# Nanobody design against a winged helix DNA-binding protein

The target is a winged helix DNA-binding protein from Actinomycetes, possibly a single domain of it.

Target sequence: MHDTSLEEVAKRLRYLILALQRQGNRELAELLAPLGLTTSQAEALEVIGDYGPLTTVQVGSLLVCESGSPSRLLKTLADKGLTIRSTPVDNRRATLHALTPAGKDTLQKVREVTGKFHALIASRQHAELSADDMHQITAVLAQFLTDEQLRGALDQRFPH

Starting nanobody: QVQLQESGGGLVQAGGSLRLSCAASGHTSSIRAVGWFRQAPGKEREFVGAIQVLFGNTSYADSVKDRFTISRDNAKNTVYLEMNNLKPEDTAVYYCAAAKVGNIDYGDPSSWDYWGQGTQVTVSS

Predicted structure:
Amino acid sequence: MHDTSLEEVAKRLRYLILALQRQGNRELAELLAPLGLTTSQAEALEVIGDYGPLTTVQVGSLLVCESGSPSRLLKTLADKGLTIRSTPVDNRRATLHALTPAGKDTLQKVREVTGKFHALIASRQHAELSADDMHQITAVLAQFLTDEQLRGALDQRFPH
Amino acid sequence: QVQLQESGGGLVQAGGSLRLSCAASGHTSSIRAVGWFRQAPGKEREFVGAIQVLFGNTSYADSVKDRFTISRDNAKNTVYLEMNNLKPEDTAVYYCAAAKVGNIDYGDPSSWDYWGQGTQVTVSS
Repeated sequence: MHDTSLEEVAKRLRYLILALQRQGNRELAELLAPLGLTTSQAEALEVIGDYGPLTTVQVGSLLVCESGSPSRLLKTLADKGLTIRSTPVDNRRATLHALTPAGKDTLQKVREVTGKFHALIASRQHAELSADDMHQITAVLAQFLTDEQLRGALDQRFPH
Repeated sequence: QVQLQESGGGLVQAGGSLRLSCAASGHTSSIRAVGWFRQAPGKEREFVGAIQVLFGNTSYADSVKDRFTISRDNAKNTVYLEMNNLKPEDTAVYYCAAAKVGNIDYGDPSSWDYWGQGTQVTVSS
């Protein structure tokens, strides 16, 4: 077998990751569509539900799927009646985001949908991958992540 | 399983200060919020204040706002309740509680997953 240059292998890896993201994002978006939510909106509800109440900056620090400003995402959730804004007593310049009762109910449905999606991922293996293999794959992939915000978000949401 | 242990209760004169501690053990990485409740004799358990674990955002009952402060020492898995300008009506058993999710109804005791045994605070006039 002739050596493939490291640069060519890196190109293949890049496109594999993009293809897997595109496949997964399409599947999750289809599952979320009956709830009227995008993948980013579902992620924000989950983050606020798990860690809230949170400032806009704090929400942004935990998001993996959102590439833009969390302010517009959070405005959309508030307009849908799923989150509510408040001002902390000790810091009137900060806005805290929390789930409404409708937001909590919607998050429950989001978790059912994402649970099905994760079960699909776990069952999709065509090779006989063990749980140890899956842990190794996640550990190897994590070594490529140098962005401090994204690494911090993953470390906070999935502690060792 | 998470276990919570309060300490630091006692007798203090009105106008005085006291600091309570809530030490958590077990699967503490699952805790997203820690709260304080109190129960005076013959009364229902009432919310005092809470801290969101990740970023330290706090919330307080109106009756203790500006007198009580909640803080957390992440390294020790310990949450503190600093009580200042204590009044006889602050006399109660103080309970620590913890929740596995951050966005809960703090005032509803059923929203909290774990409870400590309580520590007595008595404020004499």

The site centres on a helix end and adjoining loop, target Gly49 to Leu54, which offer exposed backbone and the acidic Asp50. Nearby lie target Gln58 and Leu62 and the C-terminal stretch around Gln156. Numbering is sequential along each chain rather than by an antibody scheme, and residues are the binder's unless marked as the target's.

At the start, Arg32 in CDR1 rests against target Tyr51, Phe55 in CDR2 covers target Leu54, Gln58 and Leu62, and Gly102 and Asn103 in CDR3 pair with the target's backbone. All structures and effects on binding are computational judgments from a structure prediction model, not measurements. Each design mutates the template, meaning the best design so far.

## Phe55 to Trp, Asn103 to Arg, Tyr106 to Asp

Predicted affinity rises with these three mutations, and the design becomes the template. Trp55 covers the same patch as Phe55 with a larger ring. The pose shifts: Arg103 bonds to the backbone of target Asp50 instead of Gly49, and Asp106 gives up the tyrosine's faint contacts.

Arg32 and Ile104 gain hydrogen bonds to the backbone of target Gln156 and Gly52 respectively, while Gln52 loses its bond to target Tyr51. The benefit may come from this rearrangement, and no one mutation can be credited.

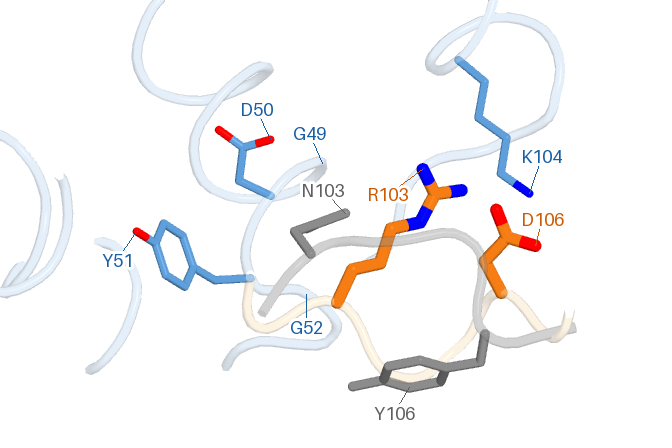
Asn103 to Arg and Tyr106 to Asp, with old side chains gray, new ones orange, and target residues, including Gly49, Asp50 and Lys104, blue. Only one of the repeated predictions is pictured each time, with dashes for its possible hydrogen bonds; the text follows the consensus of the predictions, so the two can differ.

## Ser30 to Arg, Gly102 to Leu

This pair makes a far poorer predicted binder, and the template stands. Ser30 only grazes target Pro159, whereas Gly102 bonds backbone to backbone with target Asp50. The model cannot place the variant reliably, perhaps because that close approach leaves little room for leucine.

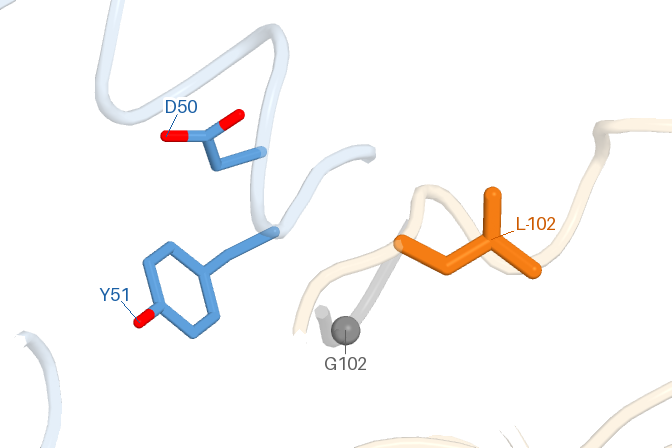
Gly102 to Leu beside target Asp50 and Tyr51.

## Ser29 to Val, Leu54 to Gln

Predicted affinity decreases, so neither mutation is kept. Gln54 lies against target Gln156 as leucine does, but Val29 loses a light touch on target Pro159, and Arg32 leaves target Tyr51. That indirect loss may contribute.

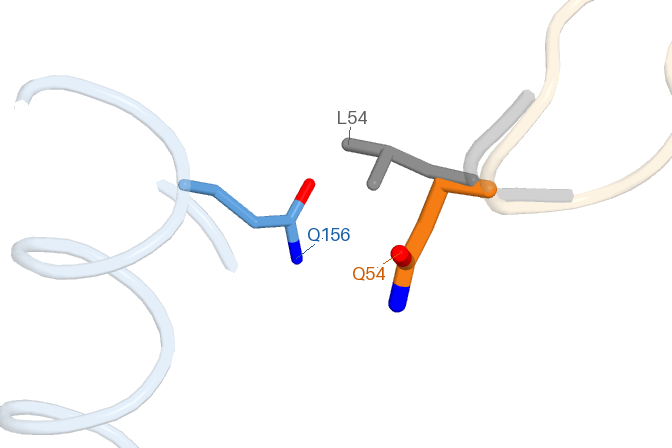
Leu54 to Gln beside target Gln156.

## Trp55 to Gln, Gly102 to Tyr

The design is far inferior by the score and is dropped. No dependable pose emerges. Glutamine removes the ring covering target Leu54 and Leu62, and tyrosine adds bulk beside target Asp50; either could be responsible.

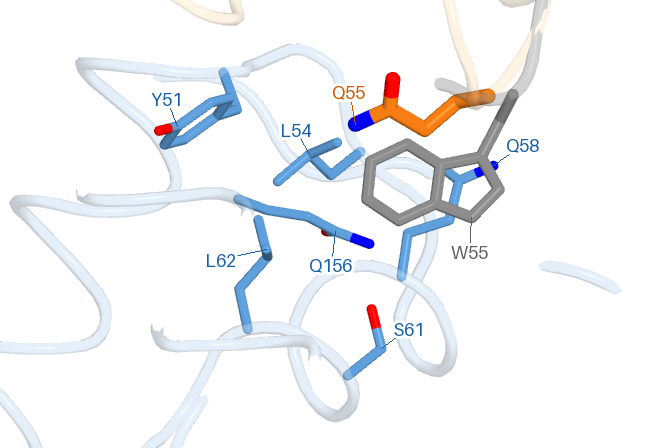
Trp55 to Gln with target Leu54, Gln58 and Leu62.

## Ser29 to Pro, Val101 to Lys

Predicted affinity increases, and both mutations enter the template. Where valine hardly reaches target Asp50, Lys101 lies against it and forms a salt bridge. Pro29 brushes target Pro159 just as serine does, so the charge pair is the likelier cause, though it is not tested alone.

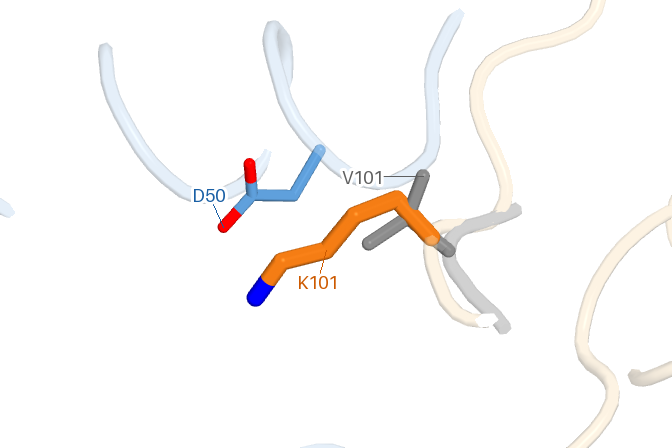
Val101 to Lys beside target Asp50.

## Trp55 to Asn, Asp106 to Trp

By the model, this design is much less likely to bind, and it is set aside. Its placement is uncertain. Asp106 only skims target Lys104 in the template, and a tryptophan there apparently cannot make up for one removed from the target's leucine patch.

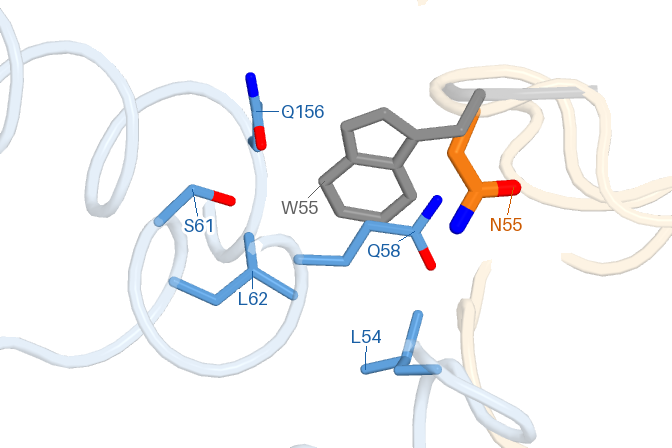
Trp55 to Asn with target Leu54, Gln58 and Leu62.

## Arg103 to Tyr, Ile104 to Tyr

Predicted affinity falls sharply, leaving the template as it is. Arg103 and Ile104 make backbone hydrogen bonds with target Asp50 and Gly52. In the shifted pose both bonds vanish, the tyrosines make little contact, and Arg32 loses target Gln156 and Pro159. New hydrogen bonds from Gln52 and Gly102 evidently do not compensate.

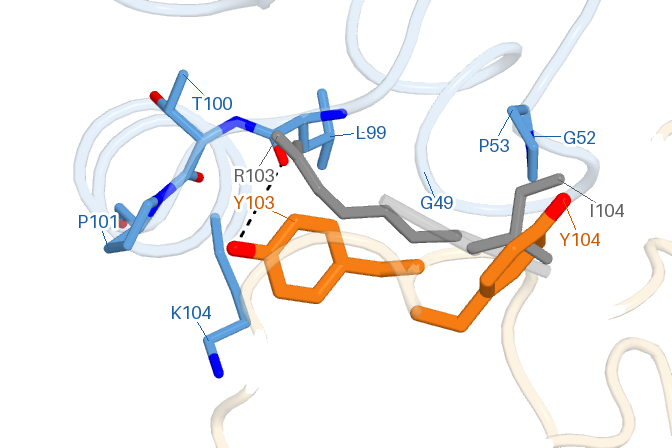
Arg103 to Tyr and Ile104 to Tyr near target Gly49, Gly52, Pro53 and Leu99.

## Arg32 to Tyr, Leu54 to Phe

The result is a much poorer predicted binder and is not kept. In the template, both residues touch target Tyr51 and Gln156, and Arg32 bonds to the backbone of target Asp155 and Gln156. The variant has no trustworthy pose, plausibly because tyrosine cannot reproduce arginine's flexible reach and multiple hydrogen bond donors.

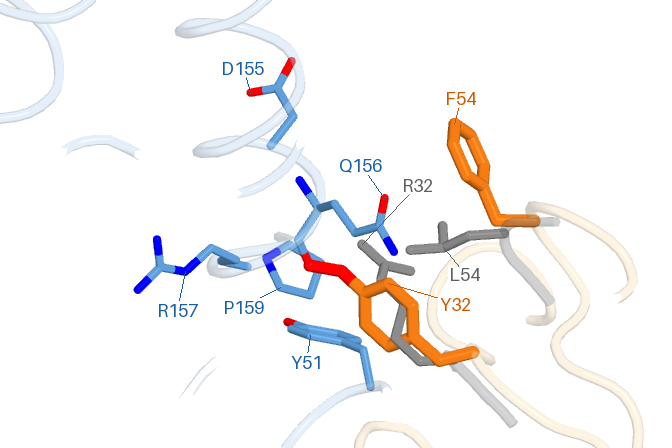
Arg32 to Tyr and Leu54 to Phe near target Tyr51, Asp155, Gln156 and Pro159.

## Trp55 to Asn, Lys101 to Asn

With two asparagines, predicted affinity decreases greatly, and the template stays. The model finds no convincing arrangement. Losing both the ring over the target's leucines and the charge opposite target Asp50 is a likely explanation.

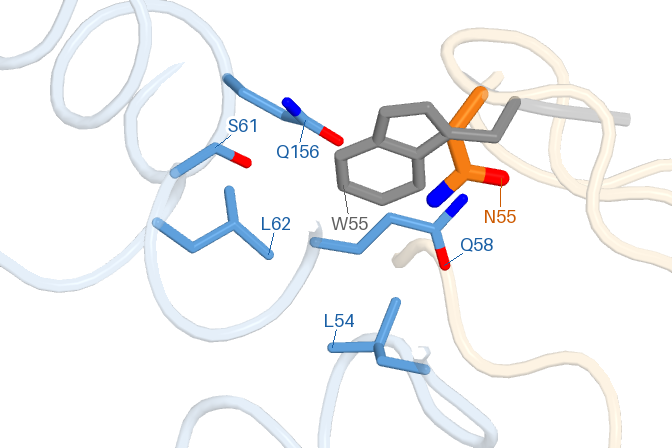
Trp55 to Asn among target Leu54, Gln58, Ser61 and Leu62.

## Arg32 to Trp, Gly102 to His, Arg103 to Asn

This combination is far inferior by the score and is discarded. Its pose is unresolved. Asn103 is accommodated in the starting design, so suspicion falls more on losing Arg32's bonds to the target's C-terminal backbone, or on crowding target Asp50 with histidine.

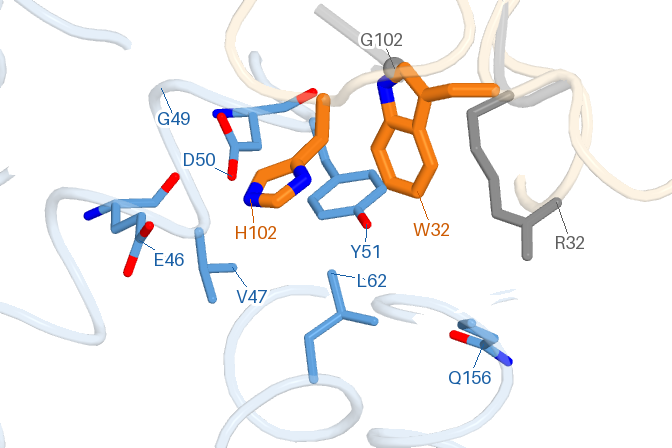
Arg32 to Trp and Gly102 to His near target Asp50, Tyr51 and Gln156.

## Pro29 to Ala, Ser30 to Thr

These mutations give a better predicted binder, which becomes the template. Thr30 settles against target Pro159, which serine only grazes, while Ala29 stays marginal. Threonine's extra methyl group may suit the nonpolar proline ring, although removing Pro29 could also help the loop.

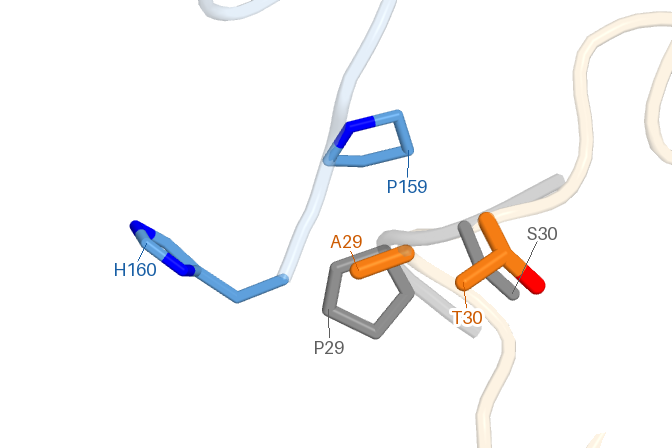
Ser30 to Thr and Pro29 to Ala beside target Pro159 and His160.

## Thr30 to Pro, Leu54 to Thr, Gly102 to Tyr

Predicted affinity falls steeply, and none of the three is kept. Tyr102 reaches target Tyr51 and hydrogen bonds to target Gln156, but the binder moves. Positions 30 and 54 disengage, Arg32 loses its bond to target Gln156, and Lys101 no longer lies against target Asp50. The new contacts seem to cost more than they return.

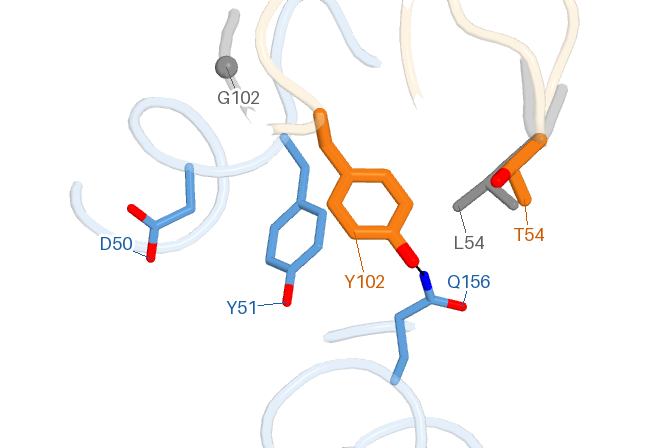
Gly102 to Tyr and Leu54 to Thr near target Asp50, Tyr51 and Gln156.

## Lys101 to Asn, Arg103 to Ile, Asp105 to Ser

The model rates this design much less likely to bind, so the template holds. There is no reliable pose to inspect. The mutations remove the salt bridge to target Asp50 and replace side chains resting on target Leu99 and Pro53, probably loosening CDR3 at several points.

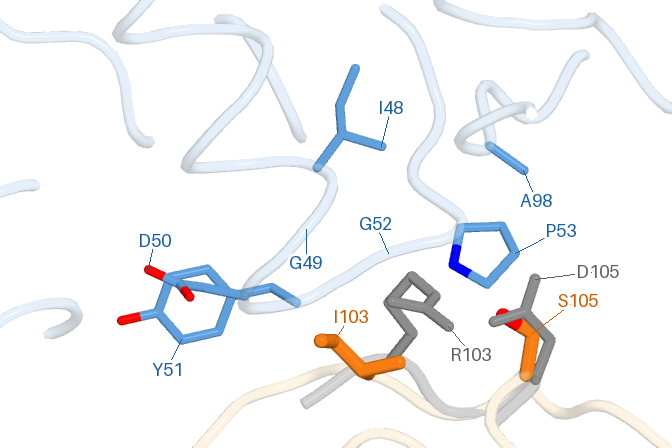
Arg103 to Ile and Asp105 to Ser near target Gly49, Gly52 and Pro53.

## Leu54 to Tyr, Gly102 to Asn

A large decrease in predicted affinity rules this pair out. Leu54 adjoins target Gln156 and Gly102 adjoins target Asp50. Both replacements add bulk, but with the variant's position unsettled, crowding is only an inference.

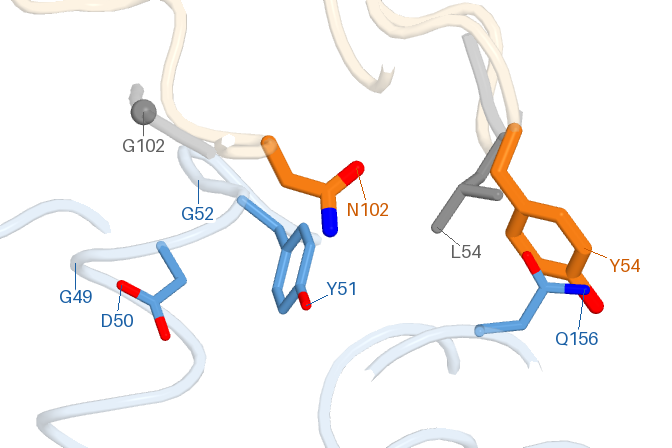
Gly102 to Asn and Leu54 to Tyr near target Asp50, Tyr51 and Gln156.

## Arg32 to Ile, Trp55 to Asp, Gly102 to Tyr

By the score, this design is far inferior, and it goes no further. It alters contacts in all three CDRs and yields no credible pose. Isoleucine's side chain cannot bond to target Gln156, aspartate brings charge to the target's leucines, and tyrosine may obstruct the approach to target Asp50.

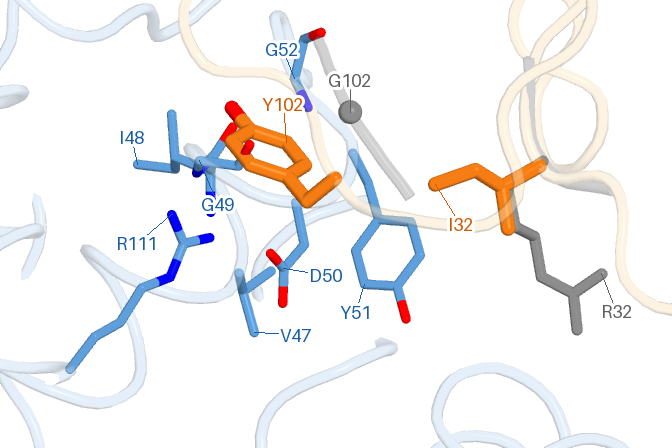
Gly102 to Tyr and Arg32 to Ile near target Gly49, Asp50 and Tyr51.

## Asn57 to Tyr, Gly102 to His

Predicted affinity falls a long way, and the template is retained. Asn57 hydrogen bonds to target Gln58 and the backbone of target Pro53, an arrangement tyrosine is unlikely to match. The variant cannot be placed with confidence, and replacing Gly102 might alone account for that.

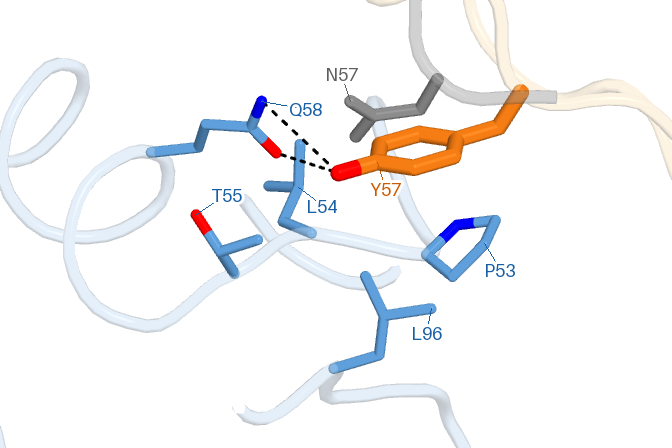
Asn57 to Tyr near target Pro53, Gln58 and Leu96.

## The best design and what the target wants

The best design is the one made by Pro29 to Ala and Ser30 to Thr. It differs from the start by Ala29, Thr30, Trp55, Lys101, Arg103 and Asp106, and is a far better predicted binder with a confidently modelled interface.

Final sequence: QVQLQESGGGLVQAGGSLRLSCAASGHTATIRAVGWFRQAPGKEREFVGAIQVLWGNTSYADSVKDRFTISRDNAKNTVYLEMNNLKPEDTAVYYCAAAKKGRIDDGDPSSWDYWGQGTQVTVSS

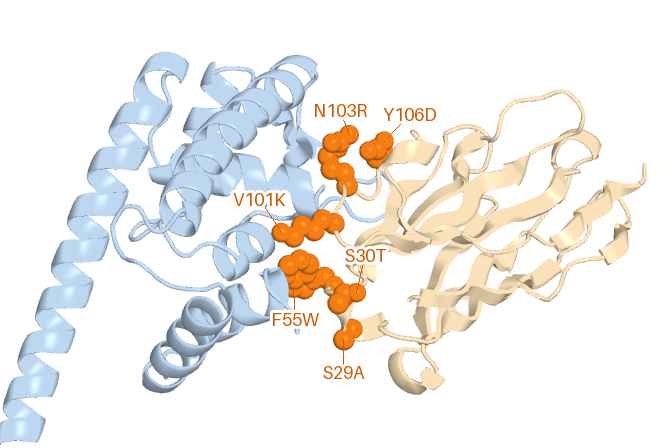
The whole final complex, with the target pale blue, the binder pale orange and side chains that differ from the start as orange spheres.

Because mutations always come in groups, each position's preference is an inference. The predictions favor a CDR3 that follows the target's exposed backbone, with Gly102 and Ile104 bonding to target Asp50 and Gly52, and a positive Lys101 pairing with target Asp50. Arg103 and Asp105 add packing, although Arg103 sits near the like charge of target Lys104.

In CDR2, they favor an aromatic residue at 55 over target Leu54 and Leu62, leucine at 54 against target Gln156, and a compact hydrogen-bonding asparagine at 57. In CDR1, they favor Arg32 reaching the backbone of target Gln156 and a small threonine at 30 against target Pro159.

The predictions argue against replacing Gly102, putting Gln, Asn or Asp at 55, removing the charge at 32 or 101, or placing tyrosines at both 103 and 104. Every design with one of these changes is a far poorer predicted binder than its template.